# An antibody Fv against a DjlA domain protein, edit by edit

The target was an archaeal co-chaperone DjlA N-terminal domain-containing protein.

Target sequence (residues named without a prefix): MGEIHITNLSSVSMNEGTLDTVGVFRGATTLALQDGHLDDQEMRILARLSHALRLEDGTPVRVYEDIMATRDSDPGRVITRSEAMLAYGQVLEAYCTISEPSQEAALLLSYMRAVFDINETEHREFVRSVDRHLEQVVHRNVAAQLRTTIDDAIELVTNPLQNLRIKK

Starting Fv (heavy chain H: and light chain L:, each numbered sequentially): VH: QITLKESGPTLVKPTQTLTLTCTFSGFSLSTSDVAISWIRQPPGKALEWLASIWSFGIFPNNPSLKSRLTVTKDTSKNQVVLTMTNMDPVDTATYYCARKGSDSDDDDYSMIWGQGTLVTVSS VL: DIQMTQSPSSLSTSVGDRVTITCRASQDISNYLAWYQQKPGKAPKLLIYAASNLQSGVASRFSGSGSGTDFTFTISSLQPEDVATYFCQQLKTVSLTFGQGTKLEIK

Predicted starting complex, target first:
């Protein structure tokens, strides 16, 4: 697997370009594969992203195989702003349920934020919404563990591009 | 209550293809962030991971078994199917399906196992 | 893949004795480790999760400790019903791996 230069994401502006569901999923999956190991946390986030983007059955498998074969993927449906917001919220929720998030899981969240151009105000509103939701459904004996993860998500508000740096 | 149960043939001949079905209840693969795993245990030997399948269809598998394994899902039937080609007597084992998680609050740290099914490969 | 090295492979000791079993991971797995008990013909039974947390309904004589690469499982006072095989499992990566198992017997 080739190295992914996250600095290229600063040039993936929503001003001129469009994003498609397959391109977003492929980018996230490529980040998860960059160190040669697949963590359970990364798979949980990628599965949630696939569902939020409404990828058809078989599409995630084809994209995964395309990455492994160093082959291009056919583009998917163009992403609306509404889809981007929904996908970000669902990926953030999946991230916030992880008791000890990996660096790779945090990079996936930062990737999604940068790609979908989620500003600080939007990000904070998502974090507050997820925090309230988890308070309603999570057993109290895990709440302290999840608080640290929610605090990590808040940190991504101030430095999204720094969090996209790829370590060799 | 989460349950998983393996079903399929208990005897196959060398070179045949094994097909095992995991039928589960108490959760849905389509709405869950968890994987279903296939694991086997030859008599008197250690457990060996075969493959896991996630809701979006990607199934990482044991590289020592490479192209012999296919895992598919049918979320409407709450089933996951393992297909293993070119069976050999060394593949005789108890085959388990398992789901990551437990009835505790910490789903990242354990598995819930089916009862297992013994598959014997002999002439 | 993360290799799990478990020792000893078998152990024979007396009722009331303290039993110690170890697992070593080839890479840092934080606390993503479980300990199981398995009796012949049965599926594994979870005893310890997250390296050190006792599963609900499991006797308090069982315990686990460790983090990173070195993990220890202990039975503080062996009982006759504890005759079984015990093994560890790492759950950090999708390529699940298991210790070879420790067969525990009573003299």

Every structure and outcome here came from prediction, and no affinity was measured.

## H:W54H/L:Y32N

The first variant, H:W54H/L:Y32N, was predicted to impair binding severely. In the starting design, our first template, H:Trp54 in CDR-H2 rested against the target's Met43. L:Tyr32 in CDR-L1 made hydrogen bonds to Gln41 and the backbone of Glu100.

The variant could not be placed reliably on the target. Histidine offers less nonpolar surface than tryptophan, and asparagine lacks tyrosine's reach, so either edit could have been responsible.

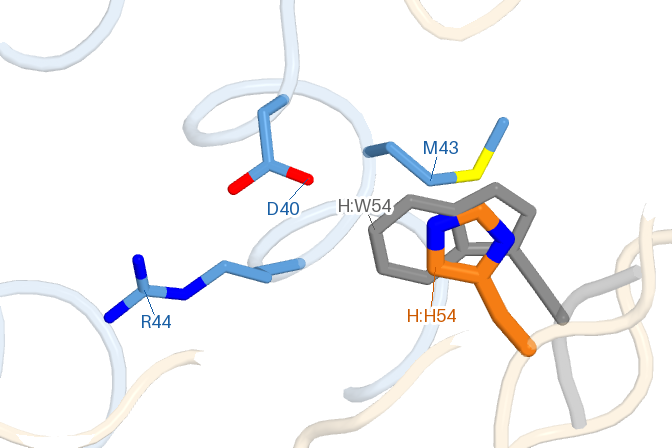
H:W54H near Asp40, Met43 and Arg44, with the old side chain gray, the new one orange and target residues blue. In every panel, a dashed line is a polar contact in that particular model; the description keeps to bonds found in a majority of the models.

## L:L91Y

L:L91Y, in CDR-L3, was predicted to improve binding, and this variant became the template. The leucine had only brushed the target's Asp40, and the tyrosine did no more.

For differences, we had to look to the heavy chain. H:Ser32 gained a hydrogen bond and packing with Arg48, H:Lys100 stopped packing against Asp40, and H:Asp108 no longer held its negative charge near that aspartate. The larger ring may have helped indirectly, by adjusting the neighbouring loops.

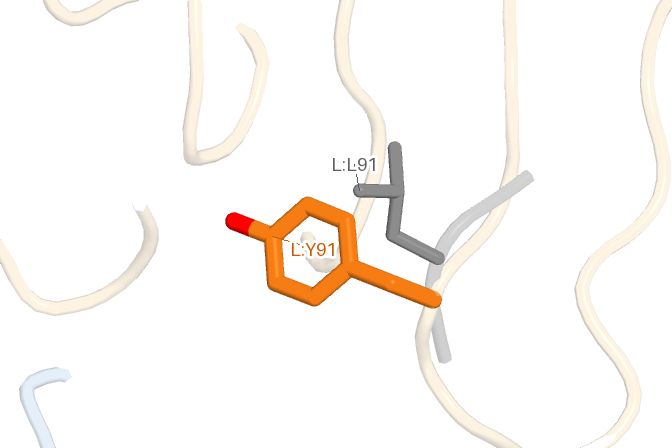
L:L91Y, with no target residue near enough to be drawn.

## H:I58T

A large predicted impairment of binding followed from H:I58T. This CDR-H2 isoleucine had covered a hydrophobic patch formed by the target's Met43, Pro60, Val61 and Tyr64.

With threonine, no dependable bound arrangement emerged. Both side chains branch at the same carbon, but threonine is shorter and carries a hydroxyl, so the patch probably needed isoleucine's nonpolar bulk.

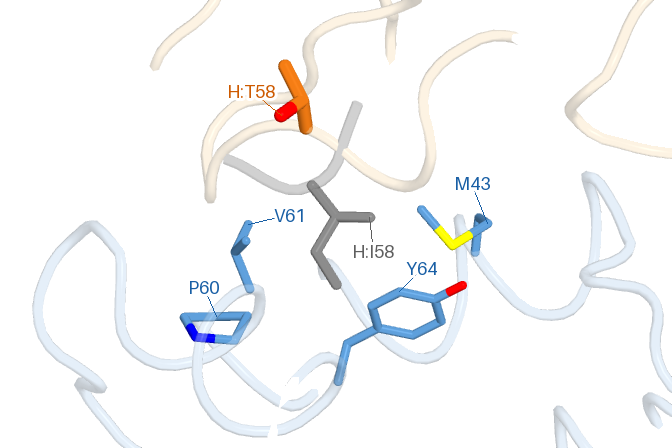
H:I58T beside the target's Met43, Pro60, Val61 and Tyr64.

## H:F56R/L:Y32K

Next came H:F56R/L:Y32K, which was predicted to impair binding greatly. H:Phe56 in CDR-H2 had sat in a pocket among the target's helices, lined by Phe25, Met43, Leu46, Ala47, Ser50 and Pro60. L:Tyr32 had leaned on Gln41 while making its hydrogen bonds.

The modelled complex was too uncertain to read. Burying arginine in a mostly nonpolar pocket should be costly, and lysine cannot mimic a tyrosine ring, but the pair did not separate those explanations.

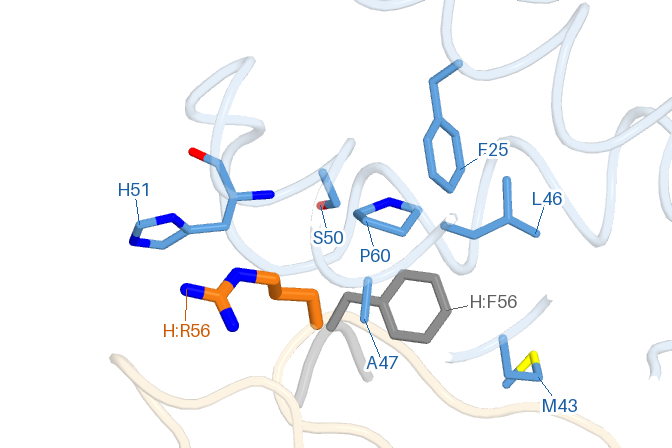
H:F56R laid onto the template's pose, among target residues including Phe25, Met43, Leu46 and Pro60.

## L:Y91P/L:V94I

Together, the CDR-L3 edits L:Y91P/L:V94I were predicted to impair binding sharply. L:Ile94 did what the valine had done, keeping the backbone hydrogen bond to Leu38 and the packing against Leu38 and Met43. L:Pro91 lost the tyrosine's glancing contact with Asp40.

Again the heavy chain responded. H:Ser32 let go of Arg48 and H:Trp54 of Arg44, although H:Lys100 packed against Asp40 once more. Proline restricts the backbone and may have reshaped the loop, but we could not blame it alone.

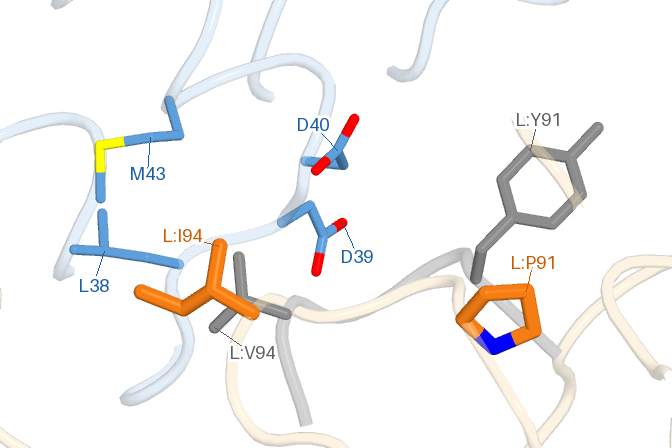
L:Y91P/L:V94I with the target's Leu38, Asp39, Asp40 and Met43.

## L:Y91H

L:Y91H was predicted to impair binding, so tyrosine stayed. Histidine grazed Asp40 just as tyrosine had, and H:Asp103 even gained a salt bridge to Arg44.

The contacts therefore did not explain the result. Perhaps tyrosine supported the surrounding loops better than either leucine or this smaller ring.

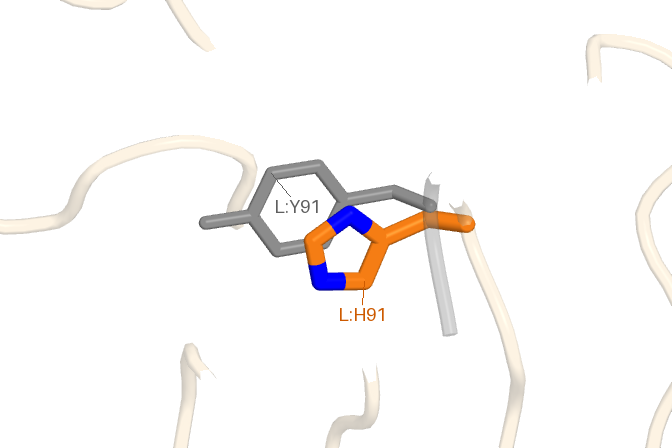
L:Y91H, with no target residue within drawing range.

## H:F56Y

With H:F56Y, binding was predicted to be heavily impaired. The edit added just a hydroxyl to the ring that had nestled among Phe25, Leu46 and their neighbours, yet the Fv no longer had a convincing position on the target.

Why would so small a change matter? The pocket likely had neither room for that hydroxyl nor a well-placed partner to replace the water it would shed.

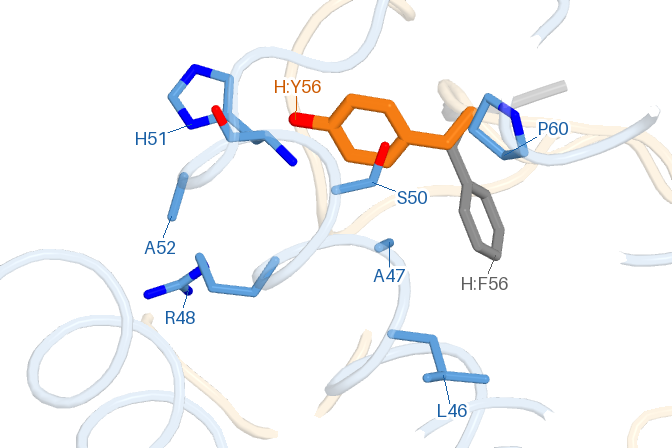
H:F56Y overlaid on the template's pose, near target residues including Leu46, Ala47, Ser50 and Pro60.

## H:S102Y

In CDR-H3, H:S102Y was predicted to improve binding and was carried forward. Serine had scarcely reached the target's Arg44. Tyrosine lay against both Asp40 and Arg44 and formed a hydrogen bond to Asp40.

Nearby, H:Asp107 gained a salt bridge to Arg44 and hydrogen bonds to the side chain and backbone of Ser99, while H:Ile58 lost its packing against Tyr64. Tyrosine seemed well suited to this charged stretch of helix, with a ring to cover side-chain carbons and a hydroxyl to meet the carboxylate.

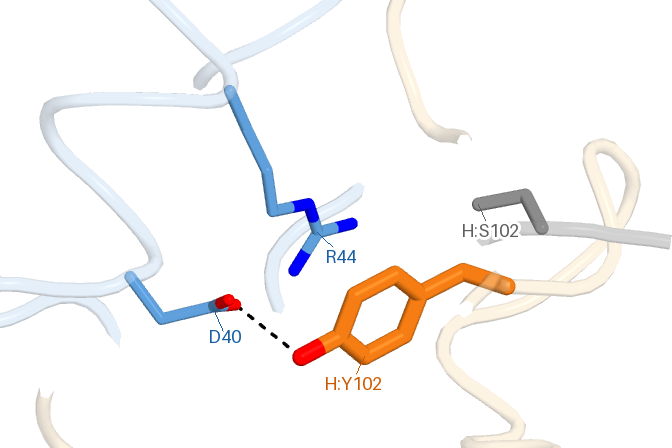
H:S102Y next to the target's Asp40 and Arg44.

## H:D106N

H:D106N left predicted binding essentially unchanged, and the template stood. The CDR-H3 aspartate had made no lasting contact, and the asparagine only skimmed Val138.

H:Trp54 picked up packing against Asp40, and H:Ile58 regained Tyr64, without a clear benefit. The charge at this peripheral position apparently mattered little.

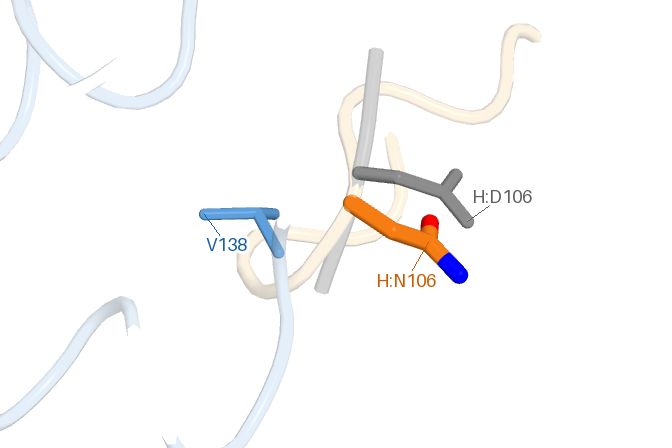
H:D106N and the target's Val138.

## H:G57S/H:K100V

The pair H:G57S/H:K100V was predicted to impair binding by a wide margin. H:Gly57, between H:Phe56 and H:Ile58, had lightly touched Val61. H:Lys100 in CDR-H3 had formed a salt bridge with Asp40.

No trustworthy complex remained to inspect. Valine cannot make that bridge, and serine might have strained a turn suited to glycine, but their separate costs were unknown.

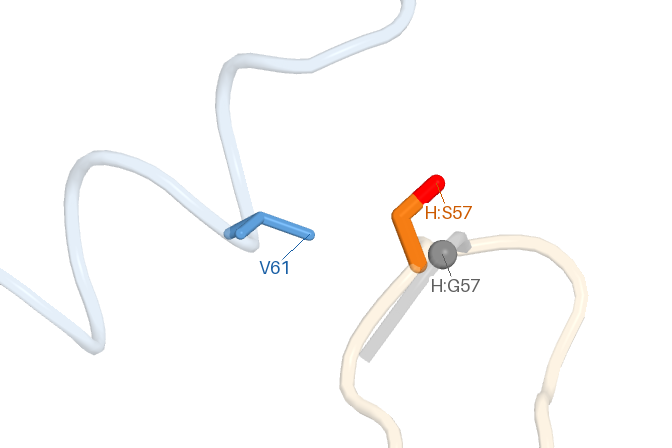
H:G57S placed on the template's pose, beside the target's Val61.

## H:Y102K

For H:Y102K, the prediction was severely impaired binding. The edit removed the ring and hydroxyl that had engaged Asp40 and Arg44, and left the binding geometry unresolved.

You might have expected lysine to pair with Asp40, but it would also have brought a positive charge close to Arg44. Taken with the serine, this suggested that the site favored tyrosine's broad, uncharged side chain.

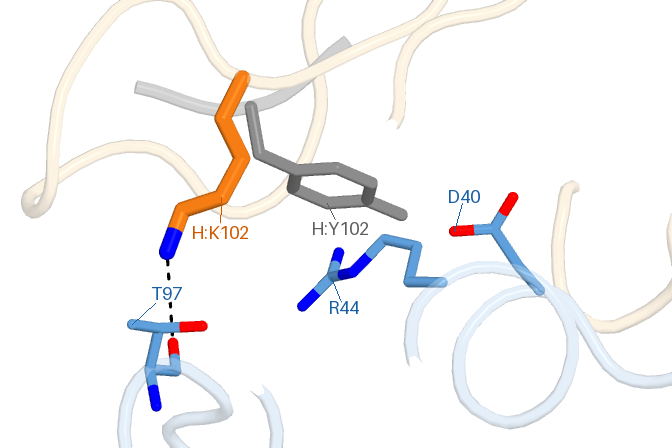
H:Y102K with the target's Asp40, Arg44 and Thr97.

## H:F56W

Back in CDR-H2, H:F56W was predicted to impair binding strongly. Tryptophan kept most of phenylalanine's partners, but lost Ser50 and reached Leu38. H:Ile58 traded Pro60 for Tyr64, and a new salt bridge from the framework residue H:Lys73 to Asp57 did not compensate.

The larger ring probably sat less snugly and displaced its neighbour. A tight, nonpolar pocket would account for the tyrosine and arginine variants too.

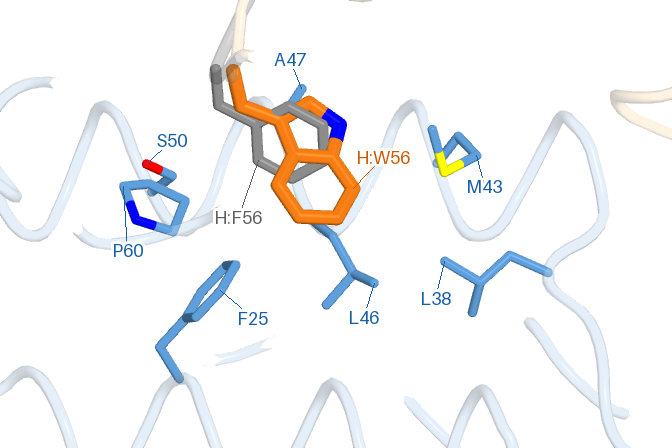
H:F56W among target residues including Phe25, Leu38, Met43, Ser50 and Pro60.

## H:S104D

H:S104D made no appreciable difference to predicted binding and was not kept. Neither serine nor aspartate held a stable contact with the target, so this CDR-H3 position presumably left the added charge in solvent.

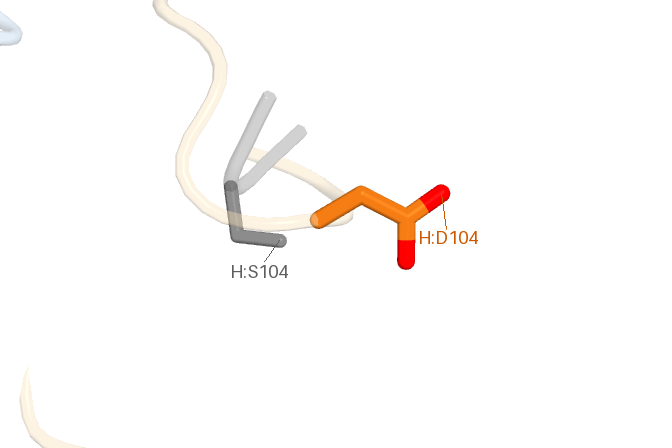
H:S104D, with no target residue close enough to show.

## H:F59A/H:D106N

H:F59A/H:D106N was predicted to improve binding, and both edits entered the template. Neither H:Phe59 nor H:Ala59, in CDR-H2, contacted the target consistently. H:Asn106 brushed Thr97 and Val142, where the aspartate had held no contact.

Since H:D106N alone had been neutral on the same template, the gain pointed to H:F59A, by itself or in combination. Removing the ring may have let CDR-H2 settle differently. H:Lys73 gained a salt bridge to Asp57, but it had also done so with H:F56W, so the contacts left the cause open.

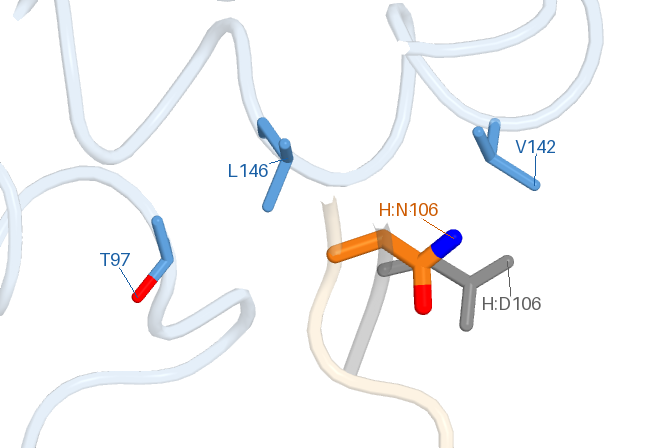
H:D106N near the target's Thr97, Val142 and Leu146.

## The design with H:F59A/H:S102Y/H:D106N/L:L91Y

This last template was the best overall, and its edits were predicted to improve binding greatly over the start.

Final sequence: VH: QITLKESGPTLVKPTQTLTLTCTFSGFSLSTSDVAISWIRQPPGKALEWLASIWSFGIAPNNPSLKSRLTVTKDTSKNQVVLTMTNMDPVDTATYYCARKGYDSDNDDYSMIWGQGTLVTVSS VL: DIQMTQSPSSLSTSVGDRVTITCRASQDISNYLAWYQQKPGKAPKLLIYAASNLQSGVASRFSGSGSGTDFTFTISSLQPEDVATYFCQQYKTVSLTFGQGTKLEIK

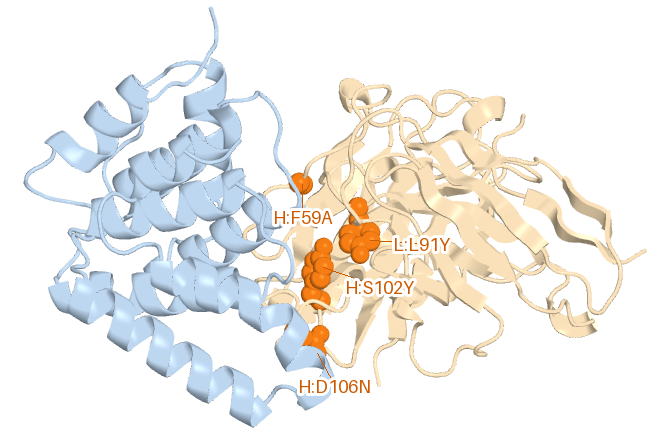
The whole final complex, with the target pale blue, the binder pale orange and side chains that differ from the start as orange spheres.

So what did this target want from a binder? On its hydrophobic helical surface, the predictions favored closely fitting nonpolar side chains: H:Phe56 in the pocket and H:Ile58 on the adjoining patch. H:Trp54 and L:Val94 also covered Met43, though neither was edited alone.

Around the target's Asp40 and Arg44, they favored tyrosine at H:102, accompanied by complementary charges: H:Lys100 with Asp40, H:Asp107 with Arg44 and L:Lys92 with Asp39. Hydrogen bonds extended the modelled interface, from H:Ser32 to Arg48, from L:Tyr32 to Gln41 and Glu100, and from L:Ser30 to Glu100. Behind the contacts, tyrosine at L:91 and alanine at H:59, the latter alongside H:Asn106, appeared to help indirectly.

The predictions argued against extra polarity or bulk at H:56, a smaller polar residue at H:58, lysine at H:102 and histidine at L:91. On the weaker evidence of paired edits, they also favored preserving H:Trp54, H:Gly57, H:Lys100 and L:Tyr32, and keeping proline out of L:91.